The starting design was a nanobody aimed at a pentatricopeptide repeat-containing protein from Fagaceae, and it sat across a mostly helical, highly charged surface. All structures and binding effects described here were computed, not measured in a laboratory.

Target: MQACGQLPDPQTYAILLDGLCKNKKIGEAMTLFQEMEDKNLDHNILFYNILMDSMCNAGELTTAREIFNSLLEKGLQPDVRTYTIMIKGFCKEGLIDEASELLEKMDGNHFSPDDRTYNTIIQGLLQQNETAKAMELIKIMVDKGFSANATTASMLVDLLSANPGDKALQELLHY

Starting nanobody: QVQLQESGGGLVQPGGSLRLSCAASGTSFRSSRMGWYRQAPGKERELVASIGVLGRTKYAESVEGRFTISRDNVKNTLYLQMNSLKPEDTAMYYCRDERRGSWGQGTQVTVSS

The predicted pose of the binder on its target:
């Protein structure tokens, strides 16, 4: 017997949770997570990151924000991925001020934003037509030794093609 | 390694204006939230205004509408435009790099009739 008759190890729960979330079975994912909480198996930030990312992708930002705000009370420390997930969620909903504040909070709390973080918020700004702000973050990202990923580079190429005379965009190429 | 140098303070009559500057030397000015603080004699240092990496501003209630914080990331300079100055604005004004916790030496603003 049988995996069905035994308590799965933490990695097995993470795989199941992630699979349910990616297949848009959010109700089943929440049921599984409730089972994990009932068995005191929810002591890992990885599980909360999976849930928050799924909620943000599904347009459930309010739920993701509630989970995020509860982490410290649960004795869990948000990590770089936690902040990046929430920044992505804010950007998707057009909440640029909130995304920017979270980026600054992340940087001040012993978590340095990484290339994924910068590319995530830059892409969000570009999709929200906040091009000037996106260009400032690209300069910051490059100054820190990171670079645009393929998606960000493609978006910048599209902007240059649509705006060939834009001096700010042309100057960015030389940055 | 960040060095901050305030300037632009002075003596001014009530209702007057001053513009403070804070020149940052070293790297990474554009990646820091920057702030202006003030400390009147016998009082604790208090936040006056701050400006984020993407330009979002915050102001103390006592100065909102009268003071304007701004930044020039090309010149690595932080500014505070102070209008409609009142005697209670009299203080030593400090610029701060909020990311690094660095302070400038301060510039005195005195508003007296």
């Amino acid at each position: 017997m049988q995996a069905c008759g035994q308590l799965p190890d933490p990695q097995t729960y993470a795989i199941l949770l992630d699979g349910l979330c990616k297949n848009k079975k959010i109700g089943e994912a929440m049921t599984l997570f409730q089972e994990m909480e009932d068995k005191n198996l929810d002591h890992n930030i990885l599980f909360y990151n999976i849930l928050m990312d799924s909620m943000c992708n599904a347009g459930e930002l309010t739920t993701a924000r509630e989970i995020f705000n509860s982490l410290l009370e649960k004795g869990l420390q948000p990590d770089v991925r936690t902040y990046t997930i929430m920044i992505k969620g804010f950007c998707k909903e057009g909440l640029i001020d909130e995304a920017s504040e979270l980026l600054e909070k992340m940087d001040g709390n012993h978590f340095s934003p990484d290339d994924r973080t910068y590319n995530t918020i830059i892409q969000g700004l570009l999709q929200q037509n906040e091009t000037a702000k996106a260009m400032e973050l690209i300069k910051i990202m490059v100054d820190k030794g990171f670079s645009a990923n393929a998606t960000t580079a493609s978006m910048l190429v599209d902007l240059l093609s649509a705006n060939p005379g834009d001096k700010a965009l042309q100057e960015l190429l030389h940055y | 390694q960040v060095q901050l140098q305030e300037s632009g303070g002075g003596l001014v009559q009530p209702g007057g204006s001053l513009r403070l500057s804070c020149a940052a030397s070293g790297t990474s000015f554009r990646s820091s939230r920057m702030g202006w603080y003030r400390q009147a004699p016998g009082k604790e240092r208090e936040l006056v205004a701050s400006i984020g990496v993407l330009g979002r501003t915050k102001y103390a209630e006592s100065v909102e509408g009268r003071f304007t914080i701004s930044r020039d990331n090309v010149k690595n300079t932080l500014y505070l435009q102070m209008n409609s100055l009142k005697p209670e604005d009299t203080a030593m004004y400090y610029c701060r790099d909020e990311r690094r916790g660095s302070w400038g030496q301060g510039t005195q603003v005195t508003v007296s009739s």

Numbering runs sequentially along each chain, with no antibody scheme. The binder's R30 and R33 in CDR1, R56 and K58 in CDR2, and R99 in CDR3 formed salt bridges with the target's E136, E104, E101 and D107. Between the charges, binder L54 reached toward target L137, while framework N73 hydrogen-bonded to E136. Each round mutated the best design so far, called the parent sequence.

## Round 1: S31→D/L54→R

The binder's S31 rested against target I140, and L54 against S100, K133 and L137. With both replaced, predicted affinity fell sharply, and the variant could not be placed reliably. An arginine beside L137 and the positive K133 may have been a poor fit, but the mutations were not tested separately here.

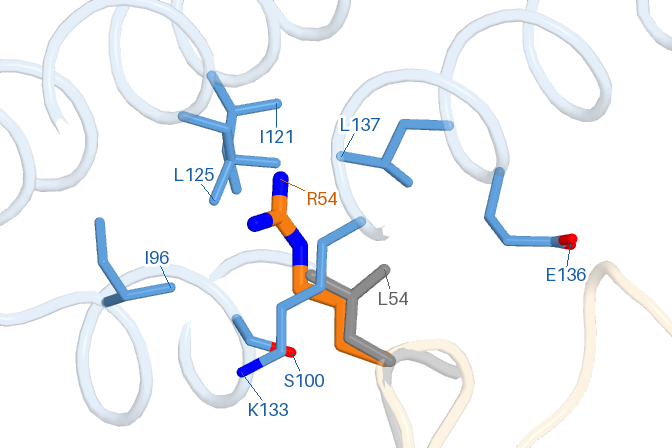
L54→R laid onto the earlier pose near target S100, K133 and L137, with the old side chain gray, the new one orange and target residues blue. Here and below, any dashes link polar atoms that lie close in one sampled model; the discussion ignores those that don't recur across predictions.

## Round 2: S31→Y/R56→I

Binder S31 touched I140, while R56 lay along target D97 and formed a salt bridge with E101. This pair ranked far lower, with no dependable binding arrangement. Tyrosine's bulk or a greasy isoleucine facing two acids could each have been responsible.

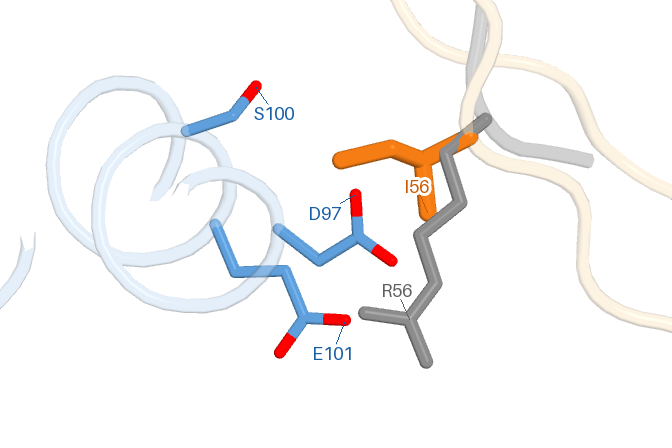
R56→I with target D97, S100 and E101.

## Round 3: R33→D

The binder's R33 was salt-bridged to target E104. Reversing its charge was predicted to diminish binding greatly, and the pose became uncertain. Aspartate probably turned an attraction into a repulsion.

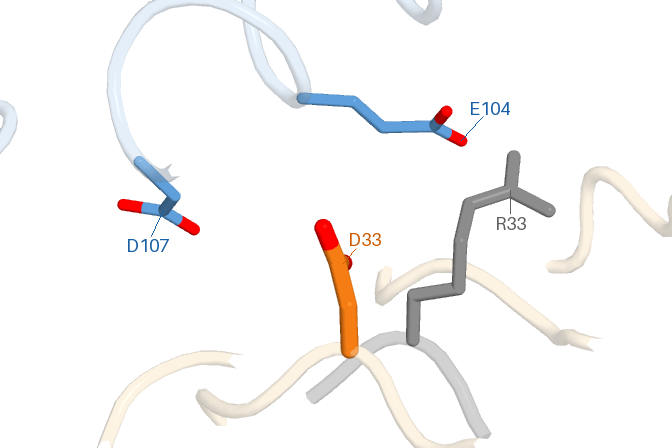
R33→D beside target E104 and D107.

## Round 4: G52→P

G52, in the binder's CDR2, only grazed target E104. Predicted affinity was lower with proline, and no trustworthy pose emerged. So faint a contact explains little, though the loop may have needed glycine's small size or backbone freedom.

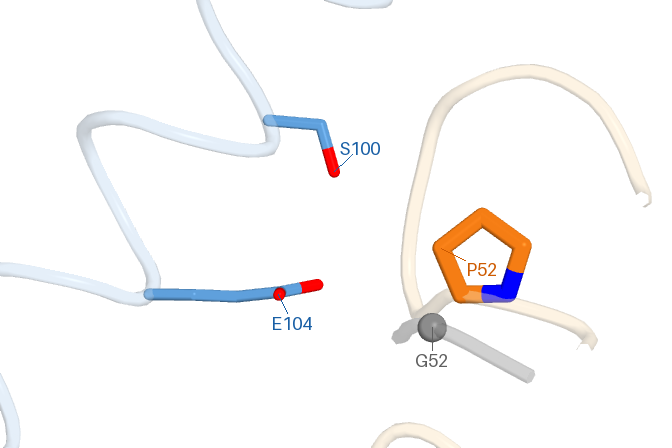
G52→P near target S100 and E104.

## Round 5: R30→E/S31→F

Binder R30 paired with target E136 and leaned on I140 and the like-charged K139, and S31 shared the I140 contact. The double mutation was expected to hurt badly, and the complex was left unresolved. Glutamate would face E136 with the same charge, although phenylalanine may also have crowded the site.

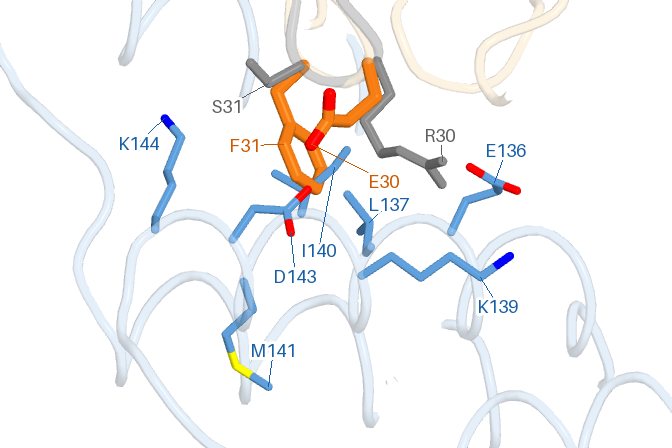
R30→E/S31→F laid onto the earlier pose near target E136, K139, I140 and K144.

## Round 6: V53→L/R99→K

The binder's V53 touched target E104 and hydrogen-bonded to it through the backbone. R99 formed a salt bridge with D107, close to the positive K144. Predicted affinity rose, and this became the parent sequence.

L53 and K99 kept the same partners, while L54 lost its contact with S100, so the contacts do not explain the gain. Leucine's longer reach or lysine's slimmer tip may have fitted better.

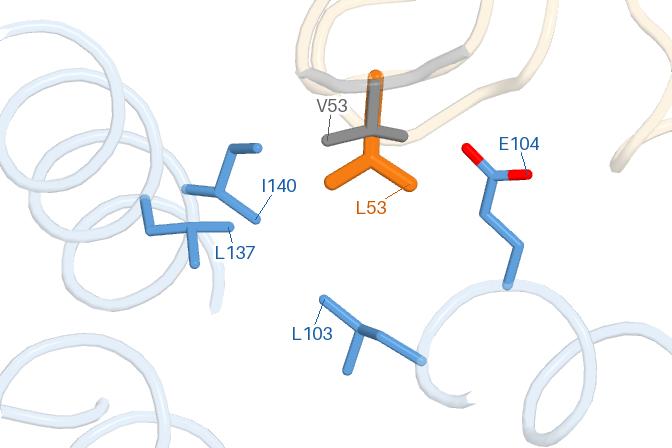
V53→L among target L103, E104, L137 and I140.

## Round 7: S31→Y/K99→Y

Binder S31 still lay against I140, and K99 held the salt bridge to target D107. The variant with both tyrosines ranked far below the parent sequence and had no reliable pose. Losing the charge pair was one plausible cause, and a large ring at 31 was another.

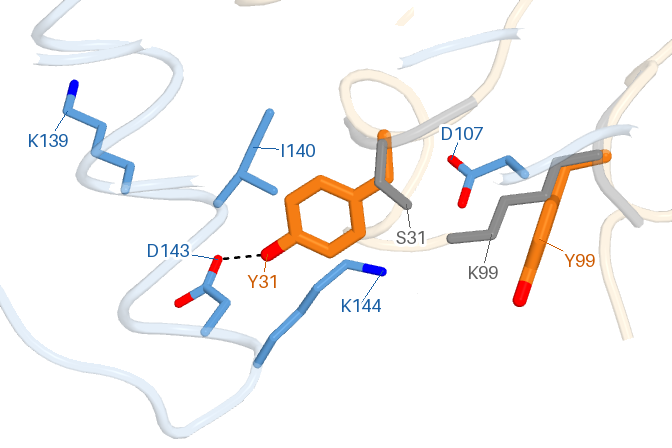
S31→Y/K99→Y with target D107, I140 and K144.

## Round 8: R30→K/L54→E

In the parent sequence, binder R30 bridged target E136 and D143, while L54 touched K133 and L137. Predicted affinity was much lower, and the binder's placement was unclear. Lysine might span the acids less well than arginine, and glutamate would bring charge against the nonpolar L137.

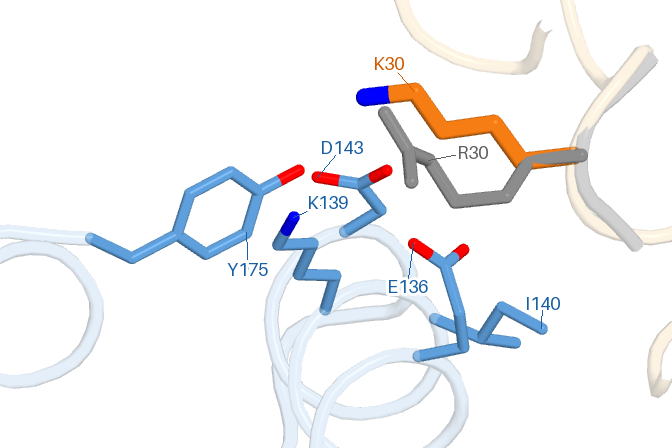
R30→K laid onto the earlier pose near target E136, K139, I140 and D143.

## Round 9: L53→M/L54→M

The binder's L53 contacted target E104, and L54 met K133 and L137. Replacing both was expected to hurt, and the model gave no firm pose. Methionine is also hydrophobic, which suggests that branching or rigidity mattered at one or both positions.

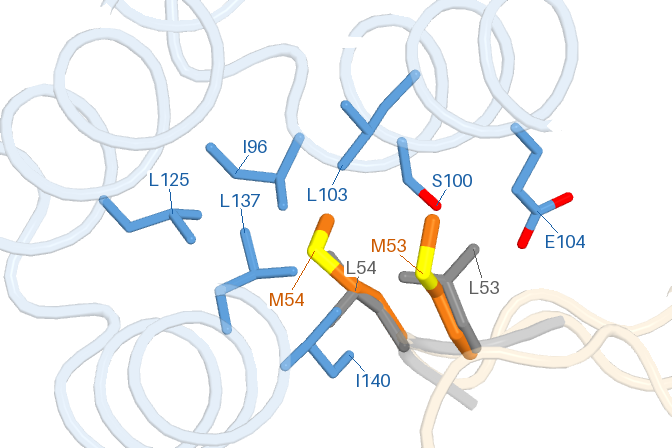
L53→M/L54→M near target L103, E104, L125 and L137.

## Round 10: S31→D

Binder S31 had only target I140 as a partner. Aspartate on its own was predicted to boost binding, and it was carried forward.

D31 kept the I140 contact and added a salt bridge with target K144, the likely source of the gain. Binder L54 also regained S100. In hindsight, this pointed to L54→R as the problem in round 1, although the parent sequence had changed since then.

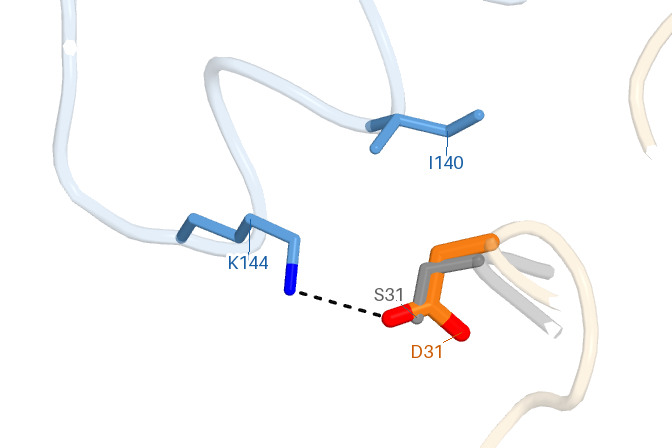
S31→D beside target I140 and K144.

## Round 11: L54→N

The binder's L54 nestled among target S100, K133 and L137. Predicted affinity dropped steeply with asparagine, and the docking was no longer credible. Asparagine is close to leucine in size, so its polarity was the likelier fault.

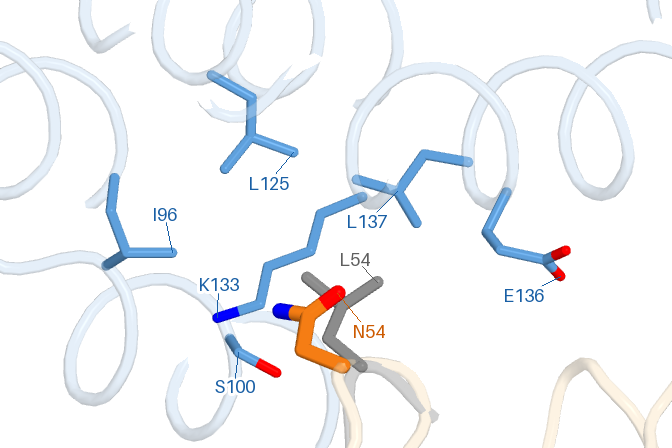
L54→N laid onto the earlier pose near target S100, L125, K133 and L137.

## Round 12: L54→I/R56→T

Binder L54 occupied that same site, and R56 reached across target D97 to pair with E101. Together the mutations ranked higher, giving a new parent sequence.

I54 kept leucine's partners and added target L125. T56 gave up the salt bridge but hydrogen-bonded to D97, and binder L53 now touched L137 and I140. Better nonpolar packing and the new hydrogen bond may have outweighed the lost charge pair, though neither mutation could be credited alone.

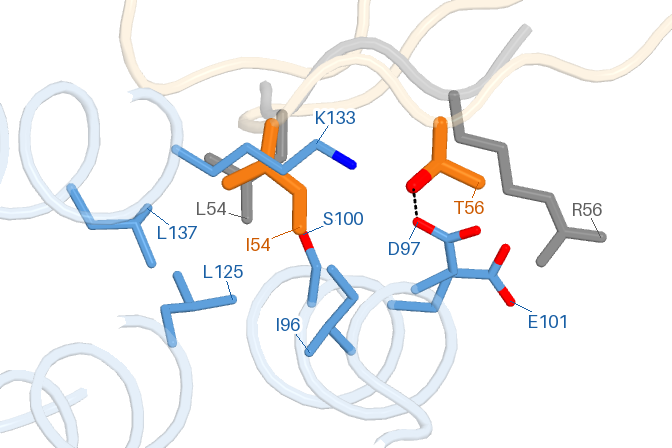
L54→I/R56→T with target D97, E101, L125 and L137.

## Round 13: I54→S

The binder's I54 sat against target S100, L125, K133 and L137. Serine was predicted to diminish binding severely, leaving the pose in doubt. Small and polar, it probably left the target's leucines uncovered.

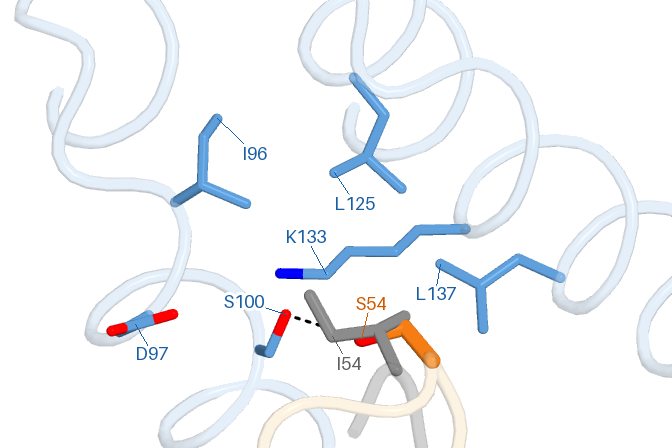
I54→S near target S100, L125, K133 and L137.

## Round 14: I54→Y

Tyrosine was tried next in place of binder I54, at the same patch around target L125 and L137. It ranked far lower, without a convincing pose. The ring was probably too large, which suggested that this site selected for size and shape as well as hydrophobicity.

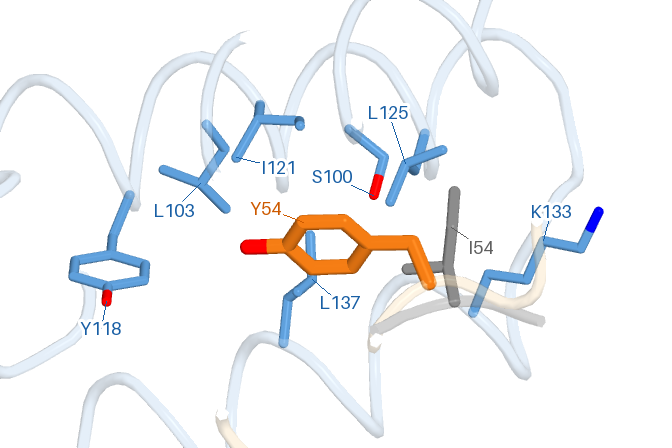
I54→Y laid onto the earlier pose among target Y118, I121, L125 and L137.

## Round 15: R33→L/T56→D

Binder R33 formed its salt bridge with target E104, and T56 hydrogen-bonded to D97. Predicted affinity fell a long way, and no clear arrangement was found. Leucine could not pair with E104, echoing round 3, and aspartate would put negative charge beside D97 and E101. Either could have been enough.

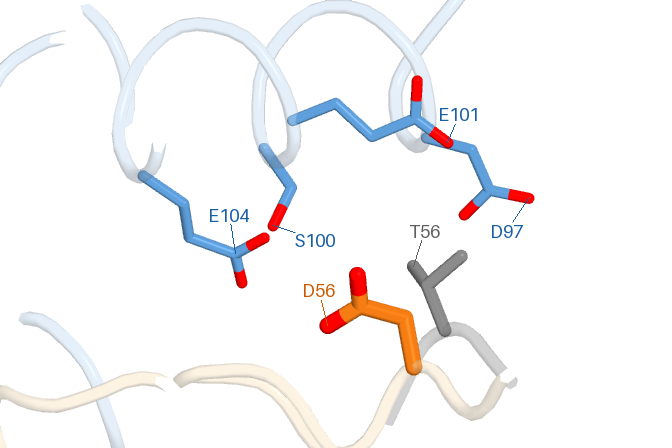
T56→D with target D97, S100, E101 and E104.

## Round 16: G52→L

The binder's G52 again just brushed target E104. Leucine was expected to hurt considerably, and the binder had no well-defined position. Taken with the proline result, this suggested that the loop had little room for a side chain here or relied on a glycine backbone.

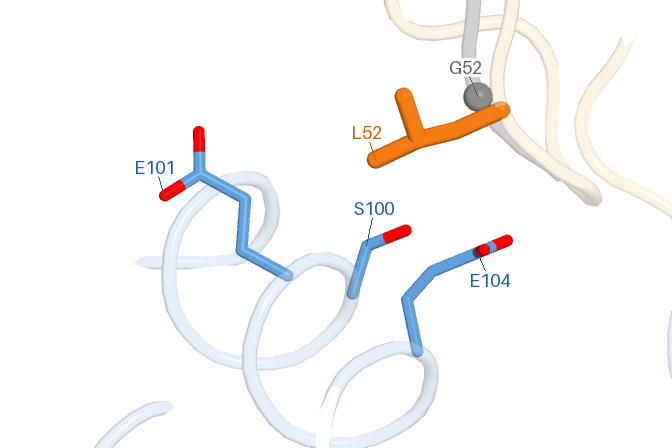
G52→L near target S100, E101 and E104.

## Round 17: D31→L/L53→Y

Binder D31 paired with target K144. L53 touched L103, E104, L137 and I140 and kept its backbone hydrogen bond to E104. Predicted affinity was far lower for this combination, and its pose was unreliable. Leucine removed a salt bridge, while tyrosine added bulk in the middle of the interface.

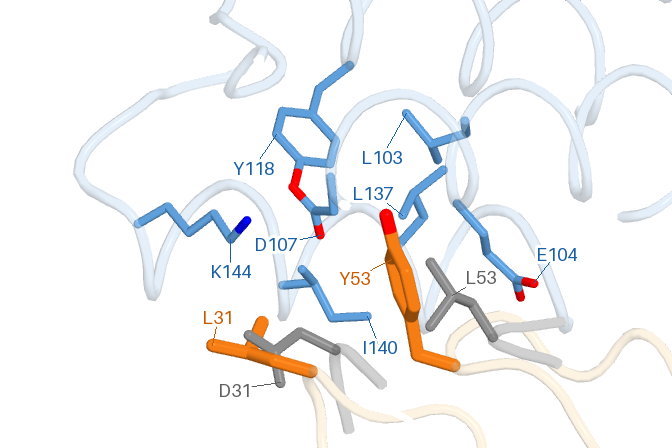
D31→L/L53→Y with target L103, E104, I140 and K144.

## Round 18: L53→Y

This time only binder L53 was changed, in its site among target L103, E104, L137 and I140. The variant ranked far lower.

Y53 touched the same residues, but the backbone hydrogen bond to E104 disappeared. Binder R33 also stopped packing against E104, although its salt bridge remained. The ring probably pushed the loop out of place, which could also account for round 17.

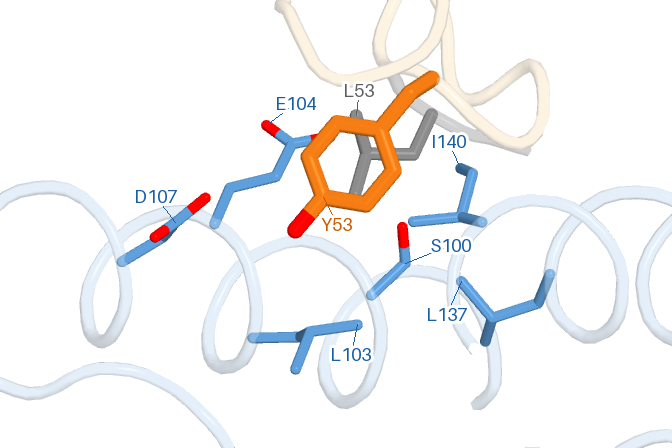
L53→Y among target L103, E104, L137 and I140.

## What this target wants

The best design came from round 12 and carried S31→D/V53→L/L54→I/R56→T/R99→K. Its predicted affinity was much higher than that of the start, and its interface was modelled with moderate confidence.

Final nanobody: QVQLQESGGGLVQPGGSLRLSCAASGTSFRDSRMGWYRQAPGKERELVASIGLIGTTKYAESVEGRFTISRDNVKNTLYLQMNSLKPEDTAMYYCRDEKRGSWGQGTQVTVSS

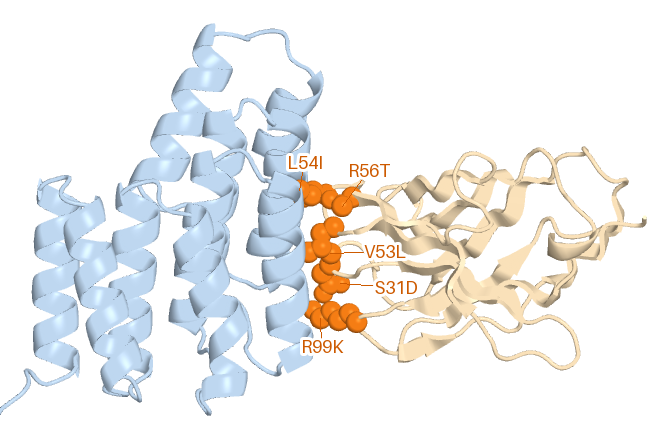
The final complex, with the target pale blue, the binder pale orange and the side chains changed from the start as orange spheres.

The predictions favored a compact aliphatic center surrounded by matched charges. In the center, binder L53 and I54 covered target L103, L125, L137 and I140, with the backbone at 53 hydrogen-bonded to E104 and glycine retained at 52.

Around it, they favored arginine at binder position 33 for target E104, and aspartate at 31 for K144. The best design also had R30 facing E136, K99 facing D107 and a small hydrogen-bonding threonine at 56 facing D97, though those positions were only changed alongside others. Binder K58 and N73 contacted E101 and E136 but were never varied.

The clearest things to avoid, by these predictions, were an acid at 33, proline or leucine at 52, tyrosine at 53 or 54, and small or medium polar residues at 54. Charges at 54 and large nonpolar or aromatic residues at 31 also ranked poorly, but only in combinations.